The target is riboflavin synthase from an unclassified member of the Nitrososphaerota, the enzyme that completes the synthesis of vitamin B2. The site spans helices, strands and loops, and mixes small hydrophobic patches and exposed backbone with several arginines and aspartates.

Target sequence: MFTGIVEGTARVASVSAGAGDGRALRLTVELGRRAAGLRAGQSVALDGVCLTVTRRLAGGRCAFDVIGQTARLTSLGRVARGDRLNVERSMRAGARVEGHFVLGHVDGQGTVASAVRRGDETVLSIDVPARLARELPVRGSVAINGASMTVAARRGRRIRVHAIPHTLGLTNLGSLAAGDAVNVETDVLAKYALARSLPK

The binder is an antibody Fv, and its starting sequence is: VH: EVQLLESGGGLVQPGGSLRLSCAASGITFSFLDLLYWVRQAPGKGLEWIGSIDLLLGGTTYYADSAKGRFTISRDNSKNTLYLQMNSLRAEDTAVYYCARQELLRSSDSSLWGQGTLVTVSS VL: DIQMTQSPSSLSASVGDRVTITCQASESPPGSYVAWYQQKPGKAPKLLIYRASRLESGVPSRFSGSGSGTDFTLTISSLQPEDFATYYCQQLYYGDDVWITFGGGTKVEIK

Modelled complex:
Amino acid sequence: MFTGIVEGTARVASVSAGAGDGRALRLTVELGRRAAGLRAGQSVALDGVCLTVTRRLAGGRCAFDVIGQTARLTSLGRVARGDRLNVERSMRAGARVEGHFVLGHVDGQGTVASAVRRGDETVLSIDVPARLARELPVRGSVAINGASMTVAARRGRRIRVHAIPHTLGLTNLGSLAAGDAVNVETDVLAKYALARSLPK
Amino acid sequence: EVQLLESGGGLVQPGGSLRLSCAASGITFSFLDLLYWVRQAPGKGLEWIGSIDLLLGGTTYYADSAKGRFTISRDNSKNTLYLQMNSLRAEDTAVYYCARQELLRSSDSSLWGQGTLVTVSS
Amino acid sequence: DIQMTQSPSSLSASVGDRVTITCQASESPPGSYVAWYQQKPGKAPKLLIYRASRLESGVPSRFSGSGSGTDFTLTISSLQPEDFATYYCQQLYYGDDVWITFGGGTKVEIK
Repeated sequence: MFTGIVEGTARVASVSAGAGDGRALRLTVELGRRAAGLRAGQSVALDGVCLTVTRRLAGGRCAFDVIGQTARLTSLGRVARGDRLNVERSMRAGARVEGHFVLGHVDGQGTVASAVRRGDETVLSIDVPARLARELPVRGSVAINGASMTVAARRGRRIRVHAIPHTLGLTNLGSLAAGDAVNVETDVLAKYALARSLPK
Repeated sequence: EVQLLESGGGLVQPGGSLRLSCAASGITFSFLDLLYWVRQAPGKGLEWIGSIDLLLGGTTYYADSAKGRFTISRDNSKNTLYLQMNSLRAEDTAVYYCARQELLRSSDSSLWGQGTLVTVSS
Repeated sequence: DIQMTQSPSSLSASVGDRVTITCQASESPPGSYVAWYQQKPGKAPKLLIYRASRLESGVPSRFSGSGSGTDFTLTISSLQPEDFATYYCQQLYYGDDVWITFGGGTKVEIK
């Protein structure tokens, strides 16, 4: 369970083929100081994808396995050495939820339509799959590459979010440009609300 | 240096079969690559035939024009992509290209072979 | 299926002209996989632009791509003798299924 408050970015140190038992690939990520106290079996969100640490390595690196569905549905199937991923460690019991509840179960990918600086903020317009747009009400929460954002506007399948300077400094959202893919997770509260309202 | 080379084209009668090969040199196919076949009939545009996604040992996808007649496969040890074409028709006459597509955040680069001609005629 | 409607089908231009080619998708391609290719007679297609607007390594800066949603444009700012060719847009869908669609092509000829 995560909050969507990204702690910083980490570099992908290596990508290799998985074991072939439904594991598509293995990532090694340079978590640095964020690896402190982290053990095999614990969860980390990488660009909003909940992954289990398979092994601690030297130099603050951790290894992760990515299963086939996750590799195809999320940006993690397309990462290369040197790419920077947003990082969030799992919540402690009793922690404050400064963002919203983020499962780390990416629902799909969106495409950045534009990234426009407006004052000290960046306004991101993102085209999302039509099936997800229904779960993205104005003033609702959305996780973009694991970062908790508020939906400022929606028109059809295009949503708008505003990234403040703090978010731009700590996340890979500050490097987004038109055409870039992003991981999208809709708010679990929106999912349950819609499930109760579906016609028989 | 880095290239894809198609072979196996030629003249074949309607209803016949043909197997095309696409050998890579100067590069090894990555387990993250998408490999595909594209054909171009004389004087016509480009038409995708099908793909193999190398993730998880390879999943194949086909255009409607190819389903049931064409089969894409590969041999990892030979760094080679194959197209098996059965039940060939006159409208299958084309130059056949193989391509490798990177699908990385840093690169969507594609590499194409020079093509091999398939002629289906009685 | 996402279909790509490319226009014009041909155009005539002189060296030094600005050339604009458009491509319209029947629906917005997910994942930003829109590319532009150049093809000369008897040769394989050559990648110019990927992700709608990103220049492939080694491609001259007079080539540029733009667009989002369903409307995409290839621009050649100052046409050179080596740019007379046929140009294709392409989309790649990559997700729970995989398919590729090409535009019909635009032949750029000497005026």

All structures and outcomes here are computed, so they reflect a model's assessment of the interface and no measurement of binding. Numbering runs sequentially along each chain and follows no antibody scheme. Binder residues are marked heavy or light, and the rest belong to the target. Each mutant is built from and compared with the reference, meaning the best design so far.

In the starting design, heavy Phe31 rests on a patch formed by Val15, Ser16, Ala17 and Leu25. Heavy Arg105 forms a salt bridge with Asp47, hydrogen bonds to Ser75 and pairs backbone to backbone with Arg78, while heavy Asp53 and heavy Tyr61 engage Arg72. Light Arg51 and light Arg54 both form salt bridges with Asp180, and CDR-L1 reaches Arg78, Thr111 and Arg157.

The first mutant combines heavy L103I, heavy L104I and light V98I, and is predicted to bind much more weakly. In the reference, both CDR-H3 leucines graze Arg78, heavy Leu104 also brushes Val79 and Ala80, and light Val98 in CDR-L3 just reaches Arg72. The mutant has no reliable pose from which to read new contacts. Isoleucine branches closer to the backbone than leucine and may disturb the shape of CDR-H3, but the loss cannot be assigned to any one edit.

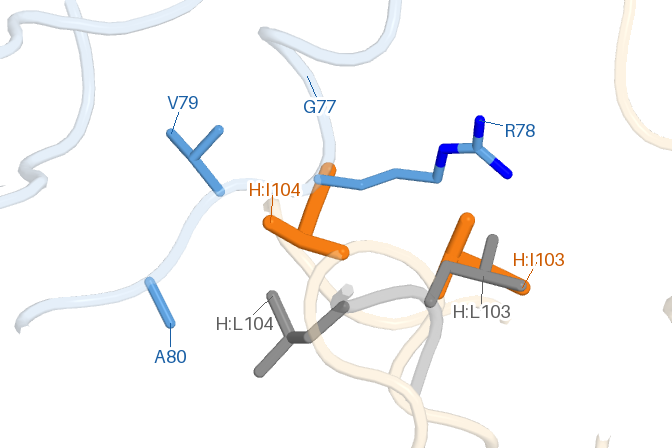
Heavy L103I and L104I are laid onto the reference pose near Gly77, Arg78, Val79 and Ala80, with old side chains in gray, new ones in orange and target residues in blue. These views use one predicted model apiece and draw its polar contacts as dashes; the text counts only contacts that most of the models share.

With heavy L103N alone, predicted affinity decreases sharply. The leucine makes only glancing contact with Arg78, yet a polar side chain of similar size leaves the complex without a dependable pose. So slight a contact does not explain the loss, and the leucine may instead support the conformation of its loop.

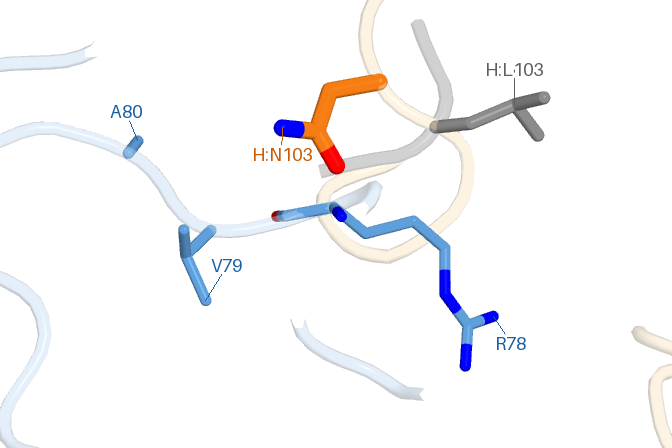
Heavy L103N is laid onto the reference pose beside Arg78, Val79 and Ala80.

Heavy F31L, in CDR-H1, has a strongly negative predicted effect. The phenylalanine covers Val15, Ser16, Ala17 and Leu25, whereas the leucine mutant cannot be placed on the target with confidence. Leucine is still hydrophobic, which suggests that this patch needs the broad, flat face of the ring.

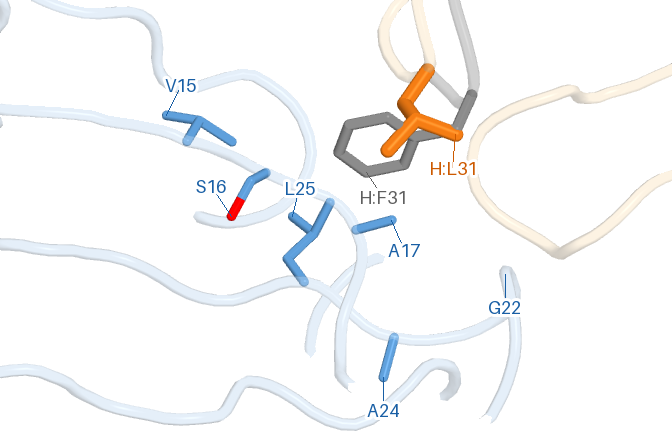
Heavy F31L is shown with Val15, Ser16, Ala17 and Leu25.

For heavy L104N, predicted affinity is lower. The leucine sits loosely against Arg78, Val79 and Ala80, and the placement of the mutant is uncertain. An amide may be a poor partner for the nonpolar valine and alanine, though no new contacts are available to confirm this. The starting design remains the reference.

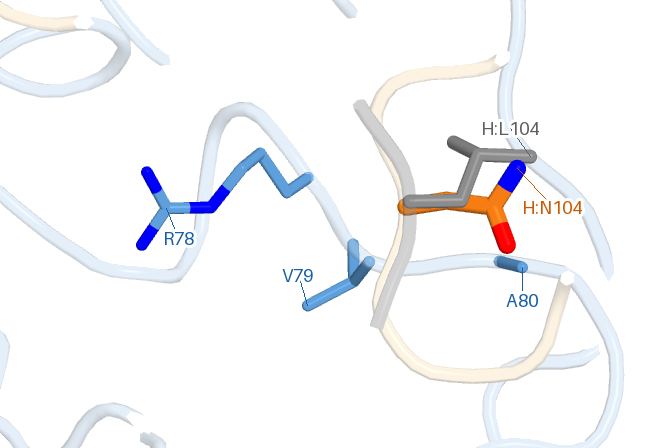
Heavy L104N is shown next to Arg78, Val79 and Ala80.

The light Y33Q mutant is predicted to bind more tightly. In CDR-L1, the tyrosine lies against Arg78 and hydrogen bonds to it, while the glutamine bonds to the backbone of Gly179. Elsewhere, heavy Leu56 loses its contact with Gly22. A flexible amide is well suited to exposed backbone, and it may help secure the light chain beside the salt bridges to Asp180. This mutant becomes the reference.

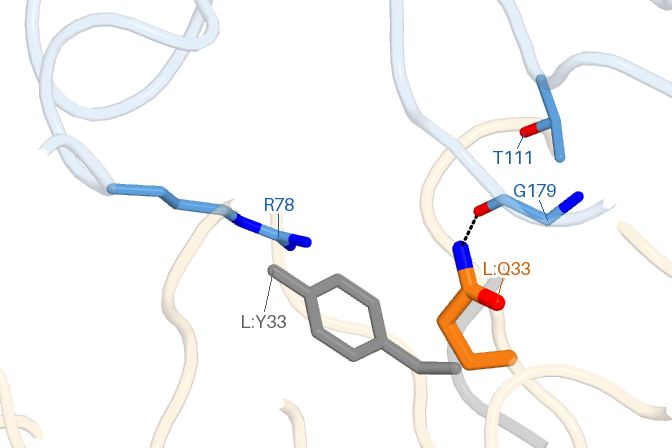
Light Y33Q is shown with Arg78, Thr111 and Gly179.

Adding heavy L32H increases predicted affinity. This CDR-H1 leucine only skims Val15, Leu25, Gly77 and Val79, but the histidine settles against Arg78 and hydrogen bonds to the backbone of Val79. The gain plausibly comes from a ring that can both pack and make a directional bond. Farther away, light Pro30 meets Arg157 and light Gly31 recovers its backbone bond to Thr111, while heavy Leu104 loosens from Ala80 and light Ser68 loses a hydrogen bond to Arg158. The edit joins light Y33Q in the reference.

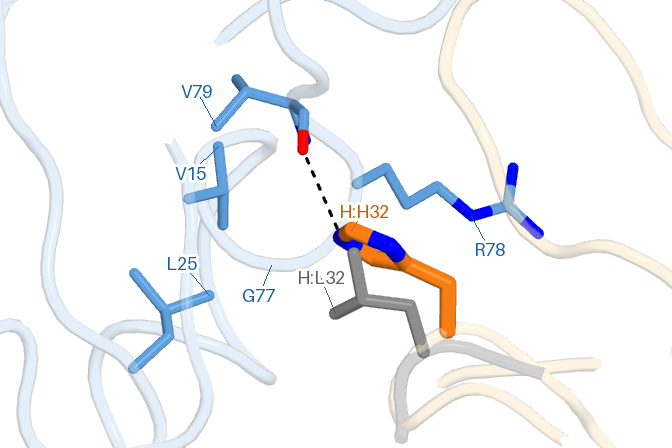
Heavy L32H is shown among Val15, Leu25, Gly77, Arg78 and Val79.

When heavy L103D, light S28D and light D96E are made together, predicted affinity is far lower. In the reference, heavy Leu103 lies against Arg78, the backbone of light Ser28 bonds to Arg157, and light Asp96 in CDR-L3 is at the edge of Arg72. Acidic side chains might seem natural partners for these arginines, but no trustworthy pose results. The earlier asparagine result makes heavy L103D a suspect, although this mutant does not isolate it.

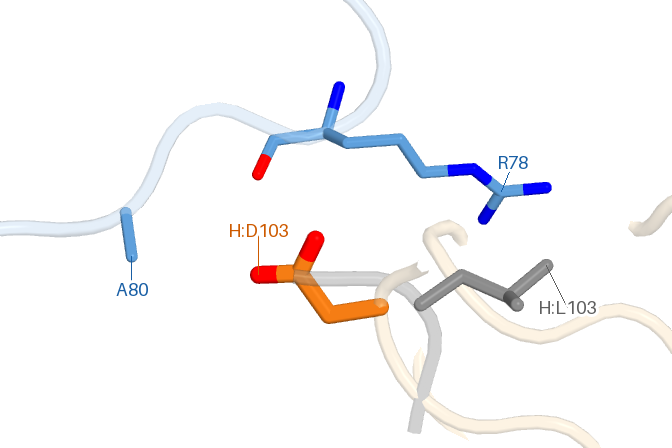
Heavy L103D is shown beside Arg78 and Ala80.

Heavy L104T leaves predicted affinity about the same. Where the leucine only brushes Arg78 and Ala80, the threonine makes a backbone hydrogen bond to Arg78 and sits against Ala80. These contacts bring no clear benefit, and the reference is unchanged. Since threonine is tolerated and asparagine is not, shape or the threonine methyl group may matter more here than polarity alone.

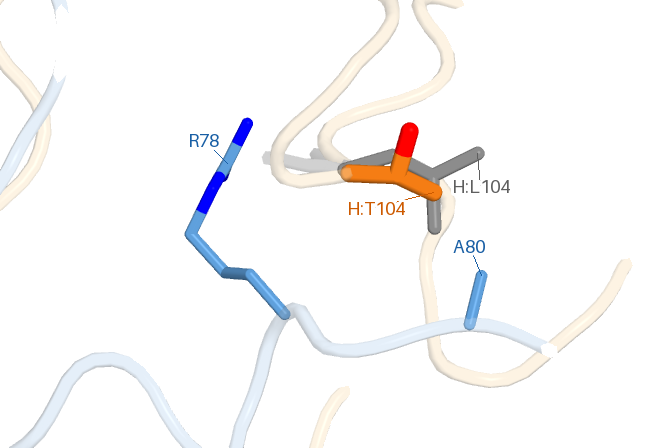
Heavy L104T is shown with Arg78 and Ala80.

The heavy L56G mutant is predicted to bind more weakly. This CDR-H2 leucine rests on the helical residues Gly68 and Arg72, and glycine retains only marginal contact with Ala24 and Arg72. Lost packing is the likely cause, perhaps compounded by a more flexible loop.

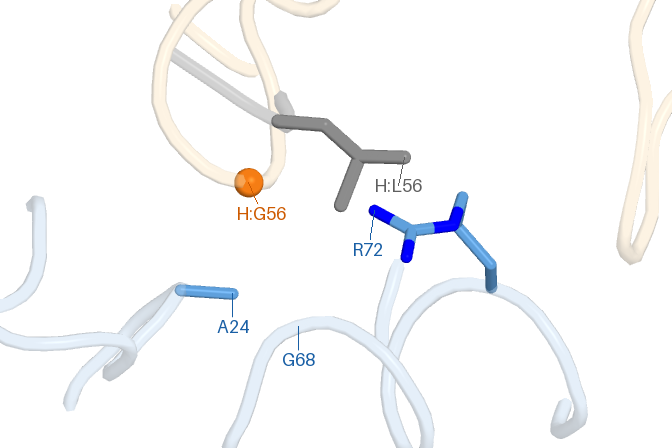
Heavy L56G is shown near Ala24, Gly68 and Arg72.

Combining heavy L104T, light P29W and light G31P has a positive predicted effect. Heavy Thr104 again makes its backbone bond to Arg78. Light Pro29 grazes Arg157, while the tryptophan that replaces it finds no consistent partner. Light G31P trades a backbone hydrogen bond to Thr111 for packing against Gln109. Elsewhere, heavy His32 gains contact with Ala80, heavy Leu55 with Leu25 and light Ser68 with Ala113, while heavy Phe31 leaves Ala17 and light Pro30 leaves Arg157.

Heavy L104T is neutral alone, so the CDR-L1 edits probably contribute, possibly by reshaping that loop, but neither can be credited separately. All three edits pass into the reference.

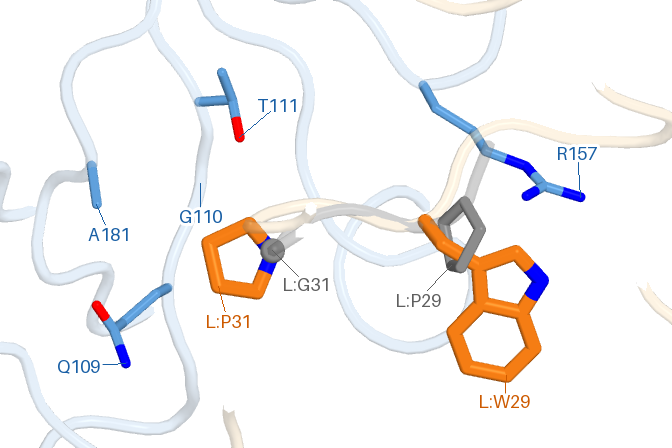
Light G31P and P29W are shown with Gln109, Gly110, Thr111, Arg157 and Ala181.

With heavy L55F, heavy L103F and light S32D, predicted affinity decreases greatly. In the reference, heavy Leu55 of CDR-H2 fits among Leu25, Ala71 and Gly77, while heavy Leu103 and light Ser32 lightly touch Arg78 and Thr111, respectively. The mutant has no well-defined pose. Crowding by either ring or the added charge could be responsible, and the contacts cannot distinguish among them.

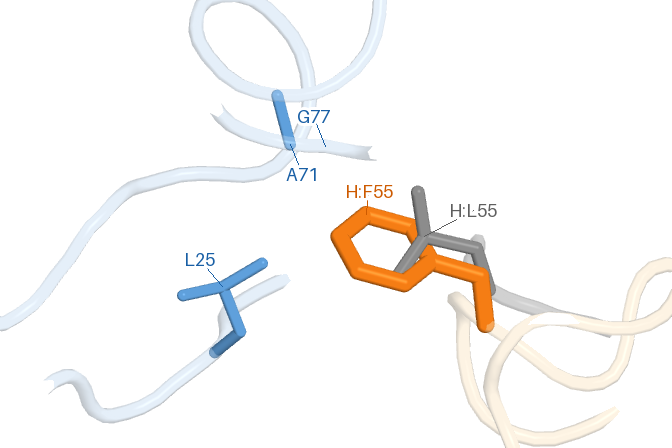
Heavy L55F is shown with Leu25, Ala71 and Gly77.

The predicted effect of light P31N is negative. The proline sits against Gln109, which the asparagine hardly reaches. Light Pro30 gains a backbone bond to Thr111 and contact with Arg157, but in the framework light Ser68 loses its packing with Ala113 and light Gly69 its backbone bond to Asp127. The rigid proline may hold CDR-L1 in a shape that lets the framework approach the target.

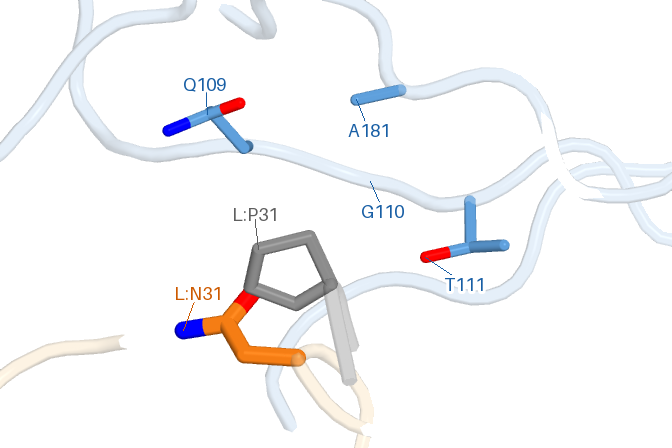
Light P31N is shown beside Gln109, Gly110, Thr111 and Ala181.

A mutant carrying heavy L55F, heavy L103I and light R51I is predicted to bind more weakly. Heavy Phe55 keeps Leu25 and Gly77 but loses Ala71, and heavy Ile103 lies more closely against Arg78 than the leucine does. In CDR-L2, light Ile51 still touches Gly179 and removes a positive charge from near Arg78, at the cost of the salt bridge to Asp180.

Heavy Phe31 gains contact with Ala17, heavy Thr104 with Ala80, and light Tyr94 makes a backbone bond to Arg78. However, the hydrogen bonds from heavy His32 to Val79 and light Gln33 to Gly179 disappear, as does a salt bridge between heavy Asp108 and Arg78. The polar losses may outweigh the gains, though no single edit can be blamed.

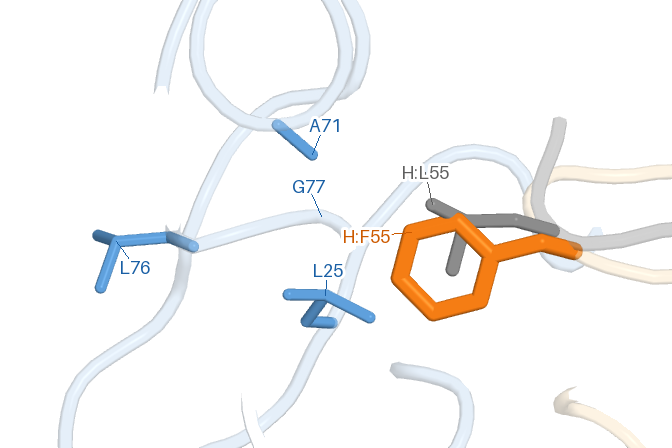
Heavy L55F is shown among Leu25, Ala71, Leu76 and Gly77.

With light P31Y, predicted affinity is lower. The tyrosine lies against Gln109 as the proline does, and light Pro30 gains a backbone bond to Thr111. As with asparagine, the framework contacts with Ala113 and Asp127 are lost. This shared pattern suggests that the backbone constraint of proline matters more than simply covering Gln109.

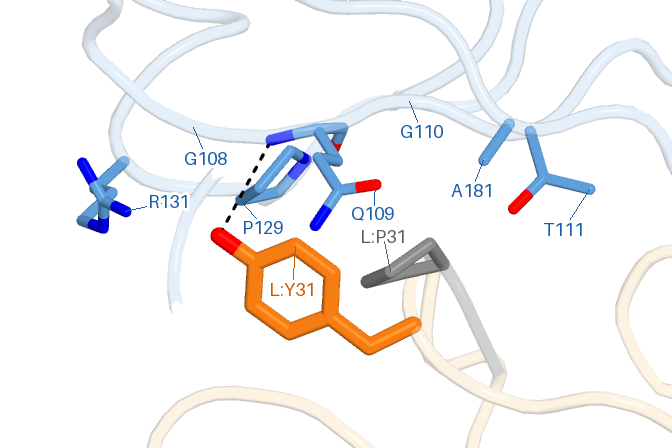
Light P31Y is shown with Gln109, Gly110, Thr111, Pro129 and Arg131.

The best design overall carries heavy L32H and L104T with light P29W, G31P and Y33Q. It is predicted to bind far more tightly than the starting design, and its interface is modelled with confidence.

Final sequence: VH: EVQLLESGGGLVQPGGSLRLSCAASGITFSFHDLLYWVRQAPGKGLEWIGSIDLLLGGTTYYADSAKGRFTISRDNSKNTLYLQMNSLRAEDTAVYYCARQELTRSSDSSLWGQGTLVTVSS VL: DIQMTQSPSSLSASVGDRVTITCQASESWPPSQVAWYQQKPGKAPKLLIYRASRLESGVPSRFSGSGSGTDFTLTISSLQPEDFATYYCQQLYYGDDVWITFGGGTKVEIK

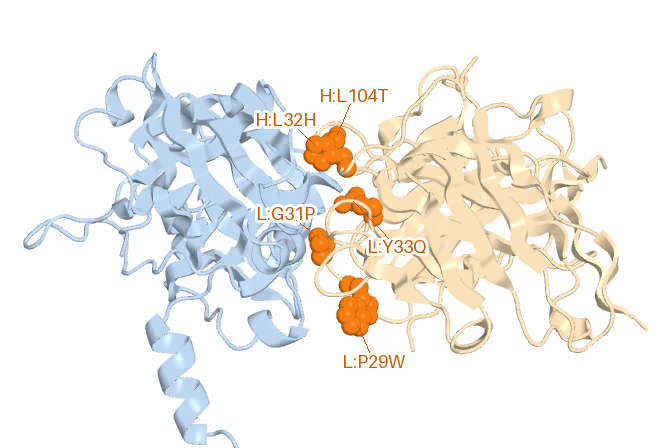
The whole final complex is shown with the target in pale blue, the binder in pale orange and the side chains that differ from the start as orange spheres.

On the heavy chain, the predictions favor an aromatic ring at position 31 over Val15, Ser16 and Leu25, and a histidine at 32 that bonds to the Val79 backbone. Heavy Leu55 and Leu56 supply aliphatic packing around Gly68, Ala71 and Gly77. In CDR-H3, leucine is preferred at 103, and either leucine or threonine suits 104. Heavy Arg105 and heavy Asp108 pair with Asp47 and Arg78, although neither is tested by an edit.

On the light chain, the predictions favor glutamine at 33 for the Gly179 backbone and proline at 31 against Gln109, which appears to support the framework contacts with Ala113 and Asp127. The best design also keeps light Arg51 and light Arg54 on Asp180, and light Glu27 on Arg157. The changes to avoid are shrinking heavy Phe31 or heavy Leu56, putting asparagine at heavy 103 or 104, and replacing light Pro31. Added acids and larger rings at heavy 55 or 103 also fare poorly in the predictions, but they are tested only in combination with other edits.